The starting design is a 75-residue minibinder that lays two helices and the edge of a sheet against the bacterial HTH-type transcriptional repressor YtrA. Every structure and outcome here is a model's prediction, plausible but untested by experiment.

Target sequence: MNNSNKPVYLKLRDIISDSILDGEYGEGDMLPSVRVFAAEQGANPLTVAKAYQGFQEDGLVTVKRGVGMFVAAGAKNRLRLAQREDFIRNIWPPVERQMKRLDLSIDDLVKSNA

Starting design: ENILIERVEDFLAMFAGGNYTTVVDGDTITYTVEADDVWTLTIIVTDGTTVTMTLEGLDDDFKEEIQFFLDRLRQ

Modelled complex:
């Protein structure tokens, strides 16, 4: 279901994921702490903590006690692969159906972006 | 094998990075967080089984939020 009000912790997770995919944080880089990231985003610190726990549970970050959190080895490639698969399975099919309804071809889109 | 303590320390590292100190005195562990504000989390193990977590130095609203989060770490 397309929820126009995605849970805040998922929005925060997407921001960090995009930062890893775009190369702002590489493998072994230290992520901002919950407090720092929450201040940057204007978000509740515990909502940020929930997002970071999800990354730890998925093996995308590692925690070094007394130091902080770091991007895990292979995190970017795992994120890219997972997001490619999600796009193909979940995002593209509704878009393709709508393009059919609008008589819109991929060629039309390529010309627009050229 | 103290899974709760491991989870609390993971949370503190996520929350404050390296900006906390730890003092252990018998059955009492005190974490002092020094990031922006100074606050403490004290963990006491009573009778070998009962774990009490006490937060000091936070306003009531934030204290309640952190307490709720810490209670979930027991699971």
């Amino acid at each position: 279901m397309n929820n126009s009000n995605k849970p805040v912790y998922l929005k925060l997770r997407d921001i960090i994921s995009d930062s890893i995919l775009d190369g702002e944080y590489g493998e072994g880089d230290m992520l901002p702490s919950v407090r720092v990231f929450a201040a940057e985003q204007g978000a509740n610190p515990l909502t940020v903590a929930k997002a970071y726990q999800g990354f730890q549970e998925d093996g995308l970050v590692t925690v070094k006690r007394g130091v902080g959190m770091f991007v895990a080895a292979g995190a970017k490639n795992r994120l890219r692969l997972a997001q490619r698969e999600d796009f193909i399975r979940n995002i593209w099919p509704p878009v393709e159906r709508q393009m059919k309804r609008l008589d819109l071809s991929i060629d039309d889109l390529v010309k627009s972006n050229a | 094998e103290n899974i709760l303590i491991e989870r609390v320390e993971d949370f503190l590292a996520m929350f404050a990075g390296g900006n906390y100190t730890t003092v252990v005195d018998g059955d009492t562990i005190t974490y002092t967080v020094e990031a922006d504000d100074v606050w403490t989390l004290t963990i006491i193990v009573t009778d070998g089984t009962t774990v009490t977590m006490t937060l000091e130095g936070l306003d009531d609203d934030f204290k309640e939020e952190i307490q709720f989060f810490l209670d979930r770490l027991r699971q």

Target residues are marked as such, and all others are the binder's. On the first helix, Met14 nestles among target Tyr52, Gln53, Gln56, Val63 and Met69, while Asp10 forms a salt bridge with target Arg65. The backbones of Met14 and Phe15 hydrogen-bond to those of target Val34 and Arg35, respectively. The second helix covers target Pro45, Leu46 and Ala49. Each round mutates the parent, meaning the best design so far.

With Glu6Arg and Glu65Ile, the binder is predicted to hold the target less firmly than the parent. The variant has no reliable pose, so explanations rest on the parent's contacts. Arg6 puts a positive charge where glutamate lay against target Arg65, and Ile65 cannot keep the side-chain hydrogen bond to target Asn44. Either could be costly.

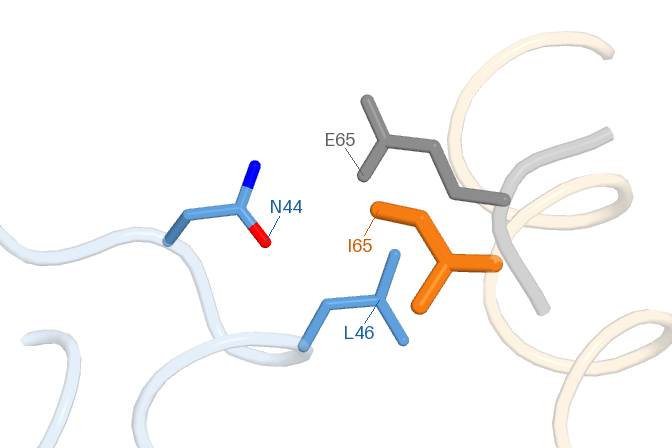
Glu65Ile near target Asn44 and Leu46, with the old side chain gray, the new one orange and the target's residues blue. In every panel, a dashed line is a polar contact in that particular model; the text counts only contacts that most of the models share.

The next round evaluates Phe11Met and Asp36Ser, giving a binder expected to be looser than the parent. Again the model cannot place it with confidence. Phe11 rested on target Leu46, and Asp36 paired with target Arg35, so the loss of an aromatic surface or a salt bridge may be responsible.

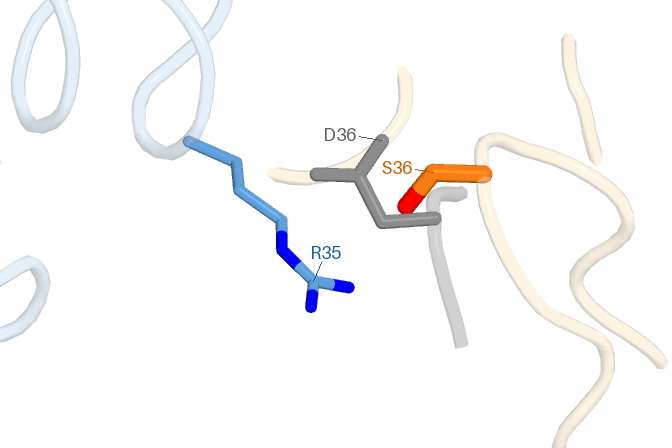
Asp36Ser beside target Arg35.

The assessment of Met14Ala with Asp37Glu is that it probably makes a worse binder. No dependable pose emerges. Asp37 had no steady contact, so suspicion falls on position 14, where a methyl group would leave the pocket at target Tyr52, Val63 and Met69 largely empty.

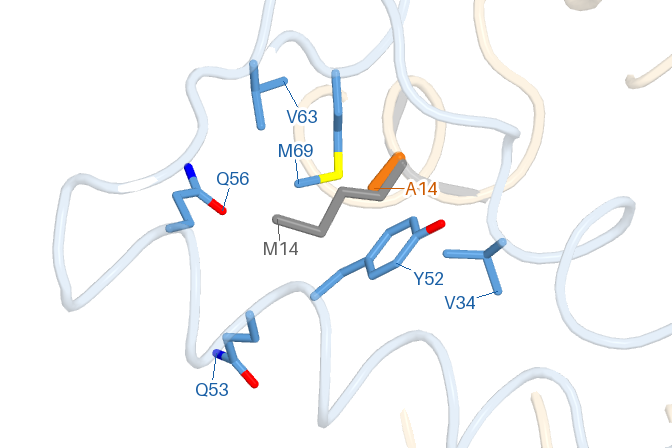
Met14Ala among target Val34, Tyr52, Gln53, Gln56, Val63 and Met69.

Met14Ile and Glu65Asp are expected to weaken binding. The pose is uncertain here too. Both mutations keep the chemistry but shorten the reach: branched isoleucine may fit methionine's pocket poorly, and aspartate may fall short of target Asn44.

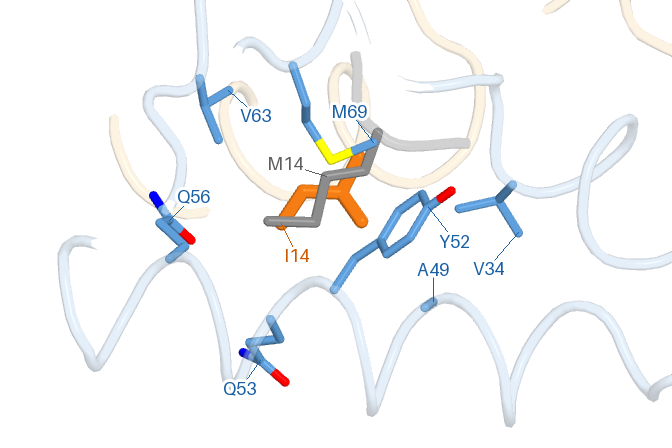
Met14Ile among target Val34, Ala49, Tyr52, Val63 and Met69.

The Ala13Leu, Phe15Met variant is modelled as engaging the target less strongly than the parent. It finds no settled position. Ala13 sat against target Arg65, where leucine may be too bulky, while position 15 loses the ring that touched target Val34 and Arg35.

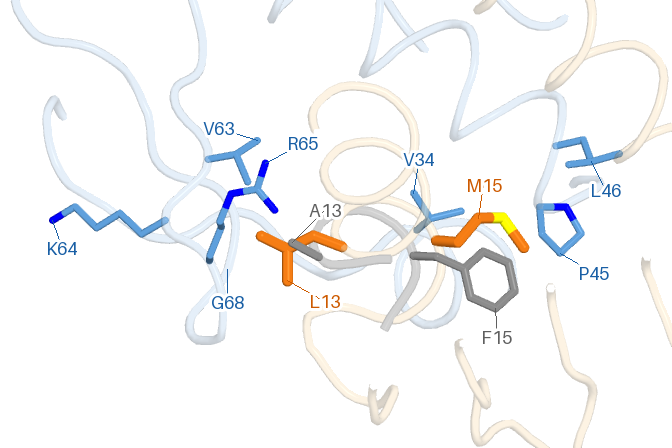
Ala13Leu and Phe15Met with target Val34, Pro45, Leu46, Val63 and Arg65.

The sequence containing Ala13Tyr and Phe15Met is predicted to bind more loosely. Its placement is also unreliable. Tyrosine needs still more room beside target Arg65, but because both rounds share Phe15Met, neither isolates position 13.

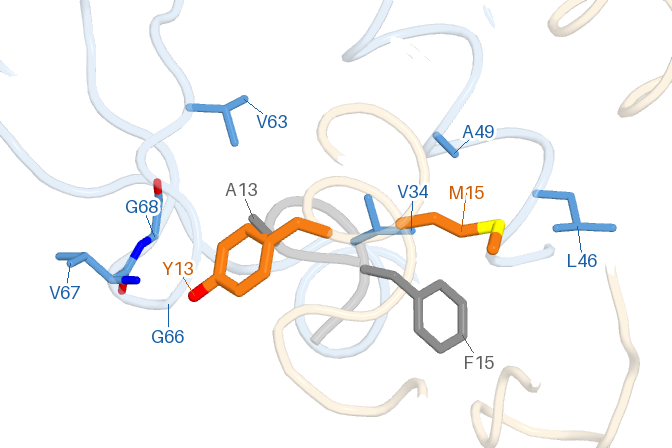
Ala13Tyr and Phe15Met with target Val34, Leu46, Ala49, Val63 and Gly66.

With Ala13Asn and Gly17Phe, the binder's predicted hold on the target is weaker. No trustworthy pose results. Position 13 grows again, and a large ring replaces a loop glycine that grazed target Ser33 and Gly66 through Gly68. Crowding is a plausible cause at either site.

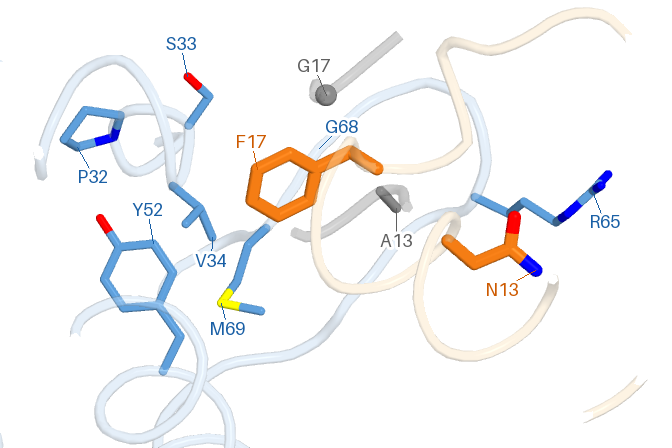
Gly17Phe and Ala13Asn near target Ser33, Val34, Tyr52, Arg65 and Gly68.

Phe15Met and Ala35Met are evaluated next, and the result is a far tighter predicted binder than the parent. Met15 stays against target Val34 and now makes backbone hydrogen bonds with both that residue and target Arg35. Met35 extends beyond target Arg35 to target Ala39. Nearby, Glu34 gains a backbone hydrogen bond to target Arg35, and Trp39 meets target Arg35 and Pro45, although Asp10 loses target Gln56 and Met14 loses target Gln53 and Gln56.

The flexible methionines may let the sheet settle closer, but neither can be credited alone. Both are carried into the new parent. Since Met15 works in this setting, position 13 becomes the likelier culprit in its earlier pairings.

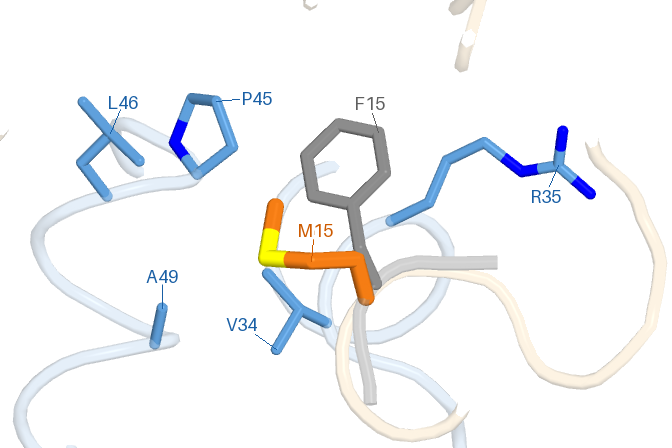
Phe15Met with target Val34, Arg35, Pro45, Leu46 and Ala49.

Trp39Phe with Phe62Asp is judged probably a worse binder. Asp62 turns a simple contact with target Asn44 into a hydrogen bond and also touches target Leu46. The smaller ring of Phe39 keeps target Pro45 but loses target Arg35, and Met15 loses its backbone bond to target Val34. Those losses may outweigh the new bond.

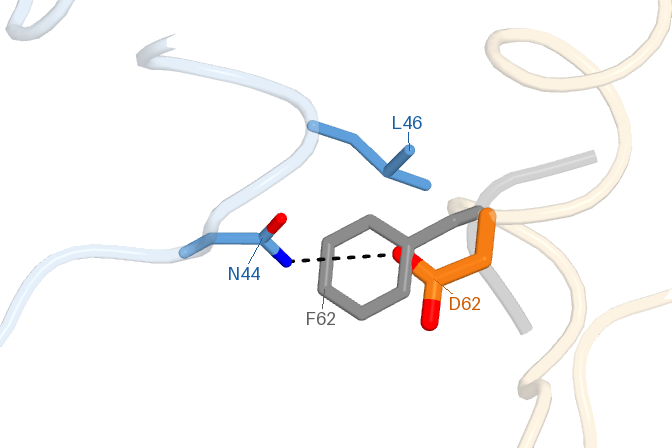
Phe62Asp beside target Asn44 and Leu46.

Glu9Ile and Met15Trp are expected to weaken binding. Ile9 still touches target Arg65, but without a complementary charge. Trp15 keeps the backbone bonds and spreads onto target Pro45, Leu46 and Ala49, while Leu55 loses target Pro45. The larger ring may displace a neighbour as it adds surface of its own.

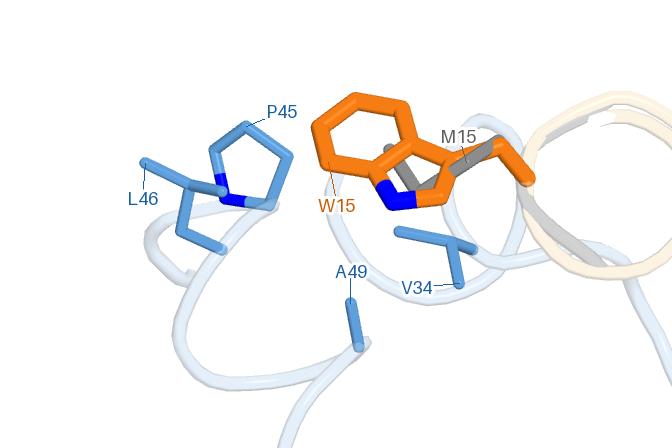
Met15Trp against target Val34, Pro45, Leu46 and Ala49.

The Glu6Thr, Ala16Ile variant is predicted to engage the target far less strongly than the parent. Locally, both look useful: Thr6 hydrogen-bonds to target Arg65, and Ile16 leans on target Arg35, which alanine only brushed. Asp36 also gains a salt bridge to target Arg35. However, Asp10 loses its bridge to target Arg65, which may matter more.

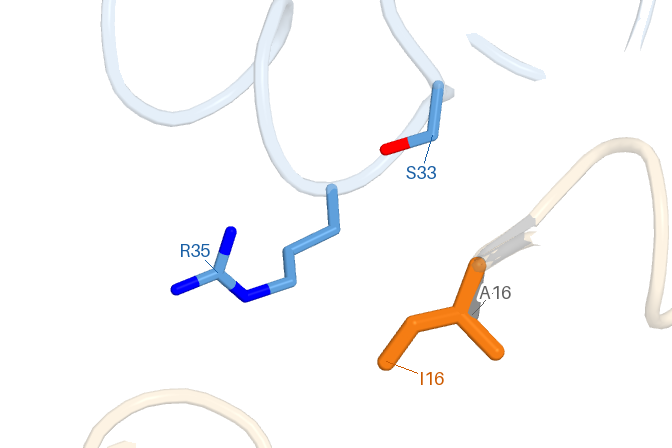
Ala16Ile beside target Ser33 and Arg35.

The sequence containing Met15Leu and Phe69Leu binds more loosely in the prediction. Leu15 preserves methionine's contacts, although Leu55 slips off target Pro45. Leu69 keeps target Leu46 and Ala49 but no longer reaches target Lys50 and Gln53. Reduced coverage of that helix is a reasonable explanation.

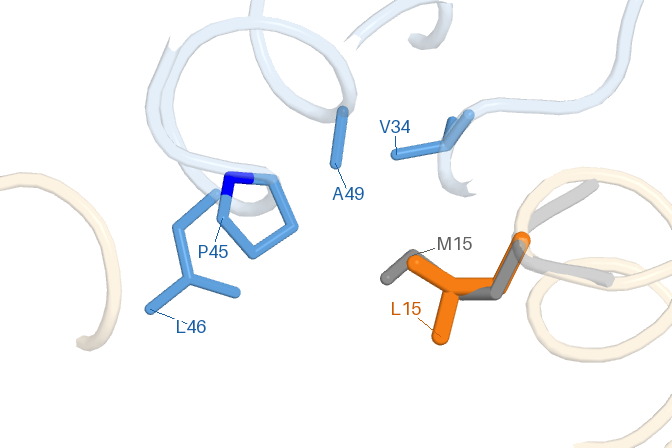
Met15Leu with target Val34, Pro45, Leu46 and Ala49.

With Glu9Phe and Ala16Val, the binder is expected to hold the target far less firmly. Phe9 stays against target Arg65, and Val16 presses on target Arg35. Yet Glu6 and Ala13 lose target Arg65, and the Asp10 salt bridge breaks again. Both variants with a branched residue at position 16 share this break, suggesting that bulk there shifts the first helix, though each also removes a glutamate near target Arg65.

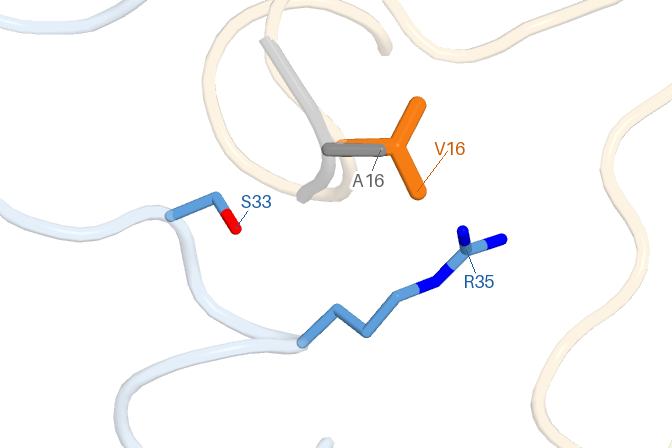
Ala16Val beside target Ser33 and Arg35.

Evaluating Phe11Tyr and Leu58Ile gives a looser predicted binder than the parent. Tyr11, like the phenylalanine, only skims the target, while Ile58 makes fuller contact with target Asn44 and Pro45 than leucine did. No contact is lost, so the contacts do not explain this result.

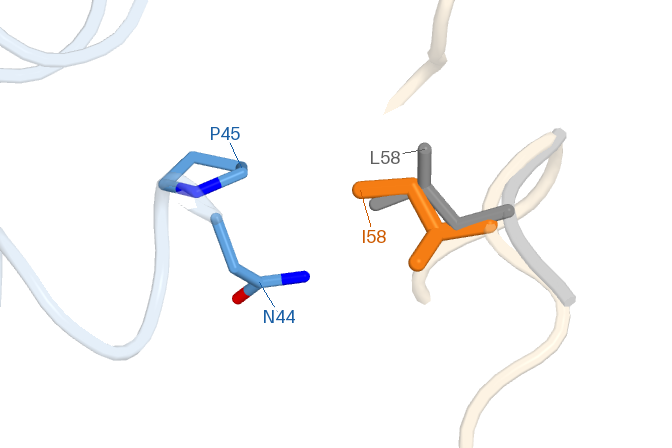
Leu58Ile against target Asn44 and Pro45.

Phe62Asp with Arg72Lys is assessed as probably a better binder. Asp62 again hydrogen-bonds to target Asn44 and touches target Leu46. Asp60 now bonds to target Asn44 too, and Leu58 settles against target Asn44 and Pro45. Lys72 keeps arginine's contact with target Gln53 and its salt bridge to target Glu57.

The polar amide of target Asn44 seems to suit carboxylates, which would point to Trp39Phe as the liability in the earlier Asp62 variant. A contribution from lysine cannot be excluded. Both mutations pass into the new parent.

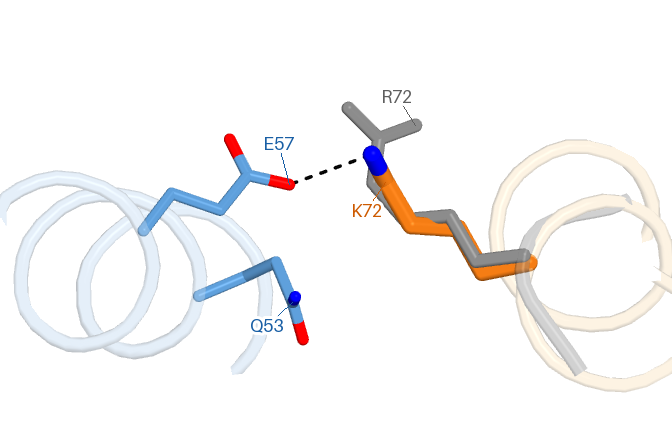
Arg72Lys with target Gln53 and Glu57.

Leu58Phe and Phe68Tyr are expected to weaken binding. Phe58 touches the same target Asn44 and Pro45 as leucine, and Tyr68 remains at the fringe, near target Gln53 and Glu57. Asp60 loses its hydrogen bond to target Asn44, perhaps because the ring at position 58 disturbs their shared loop.

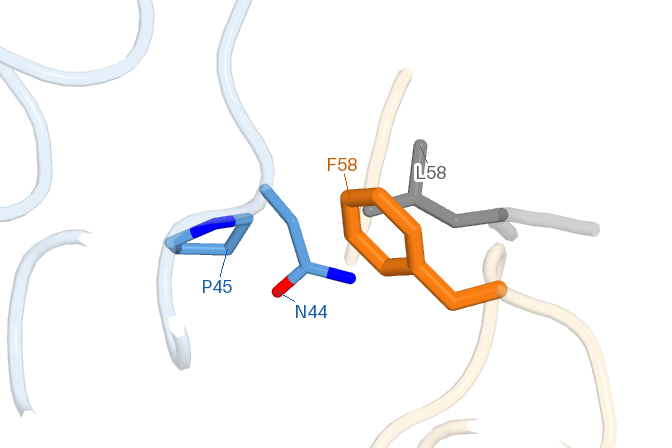
Leu58Phe against target Asn44 and Pro45.

The Met35Ala, Ile66Leu variant is modelled as engaging the target about as strongly as the parent. Ala35 keeps target Arg35 but gives up target Ala39, and Leu66 takes over isoleucine's contact with target Leu46. Asp60 loses target Asn44 and Phe69 loses target Leu46, at little apparent cost. Met35 may therefore be dispensable here, unless Leu66 compensates. The parent stays unchanged.

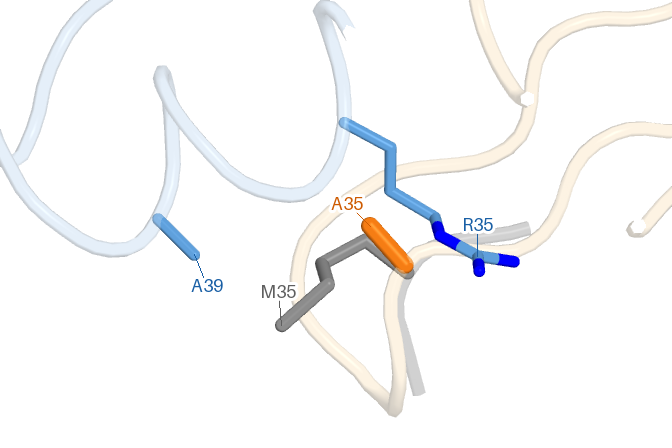
Met35Ala beside target Arg35 and Ala39.

The sequence containing Asn19Trp and Met35Ser is predicted to bind far more loosely. The model offers no credible pose. Since alanine was tolerated at position 35, lost size alone seems an unlikely cause. Serine's polarity may be unsuitable, or tryptophan may crowd target Arg35, which Asn19 only grazed.

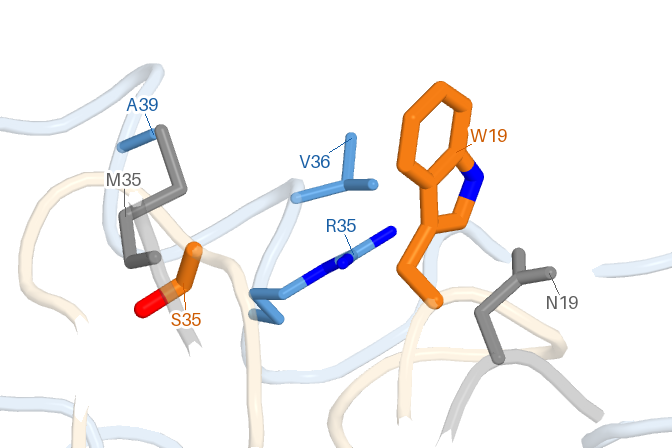
Met35Ser and Asn19Trp, laid onto the parent's pose, near target Arg35, Val36 and Ala39.

With Leu55Arg and Asp62His, the binder's expected grip is far weaker. Leu55 covered target Pro45 and Leu46, whereas Arg55 makes no steady contact. His62 keeps a hydrogen bond to target Asn44 but leaves target Leu46, and Leu58 and Trp39 lose target Asn44 and Arg35, respectively. Placing a charge at this hydrophobic patch is a likely cause, though histidine may contribute.

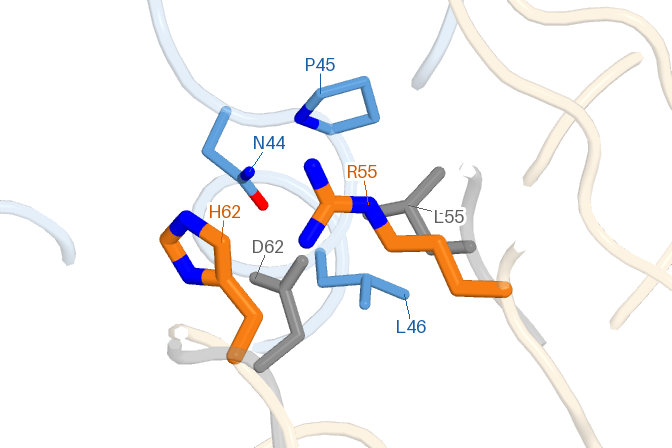
Asp62His and Leu55Arg around target Asn44, Pro45 and Leu46.

The best design overall carries Phe15Met, Ala35Met, Phe62Asp and Arg72Lys. It has a confidently modelled interface and is predicted to bind far better than the start.

Final design: ENILIERVEDFLAMMAGGNYTTVVDGDTITYTVEMDDVWTLTIIVTDGTTVTMTLEGLDDDDKEEIQFFLDKLRQ

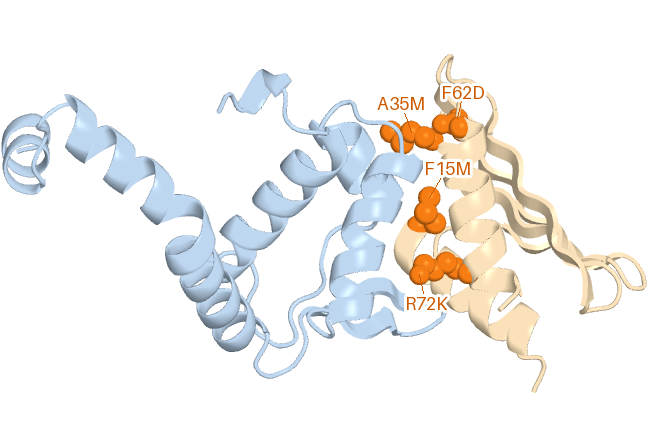
The final complex, with the target pale blue, the binder pale orange and the side chains that differ from the start as orange spheres.

Because the mutations came in pairs, preferences at single positions remain inferences. The predictions favor a long, flexible Met14 against target Ala49, Tyr52 and Met69, with Met15 beside it and backbone hydrogen bonds to target Val34 and Arg35. They favor hydrophobic cover over target Pro45 and Leu46, supplied by Trp39, Leu55, Phe69 and isoleucine or leucine at position 66. Position 35 appears to accept methionine or alanine.

Around that core, the predictions favor Asp10 and its neighbouring glutamates at target Arg65, Asp62 at target Asn44, and a positive residue at position 72 facing target Glu57. They argue against enlarging Ala13, Ala16, Gly17 or Asn19, shrinking Met14, Trp39 or Phe69, replacing Leu58, or putting a charge at position 55. New contacts tend not to pay when they come at the expense of the Asp10 salt bridge or the existing hydrophobic cover.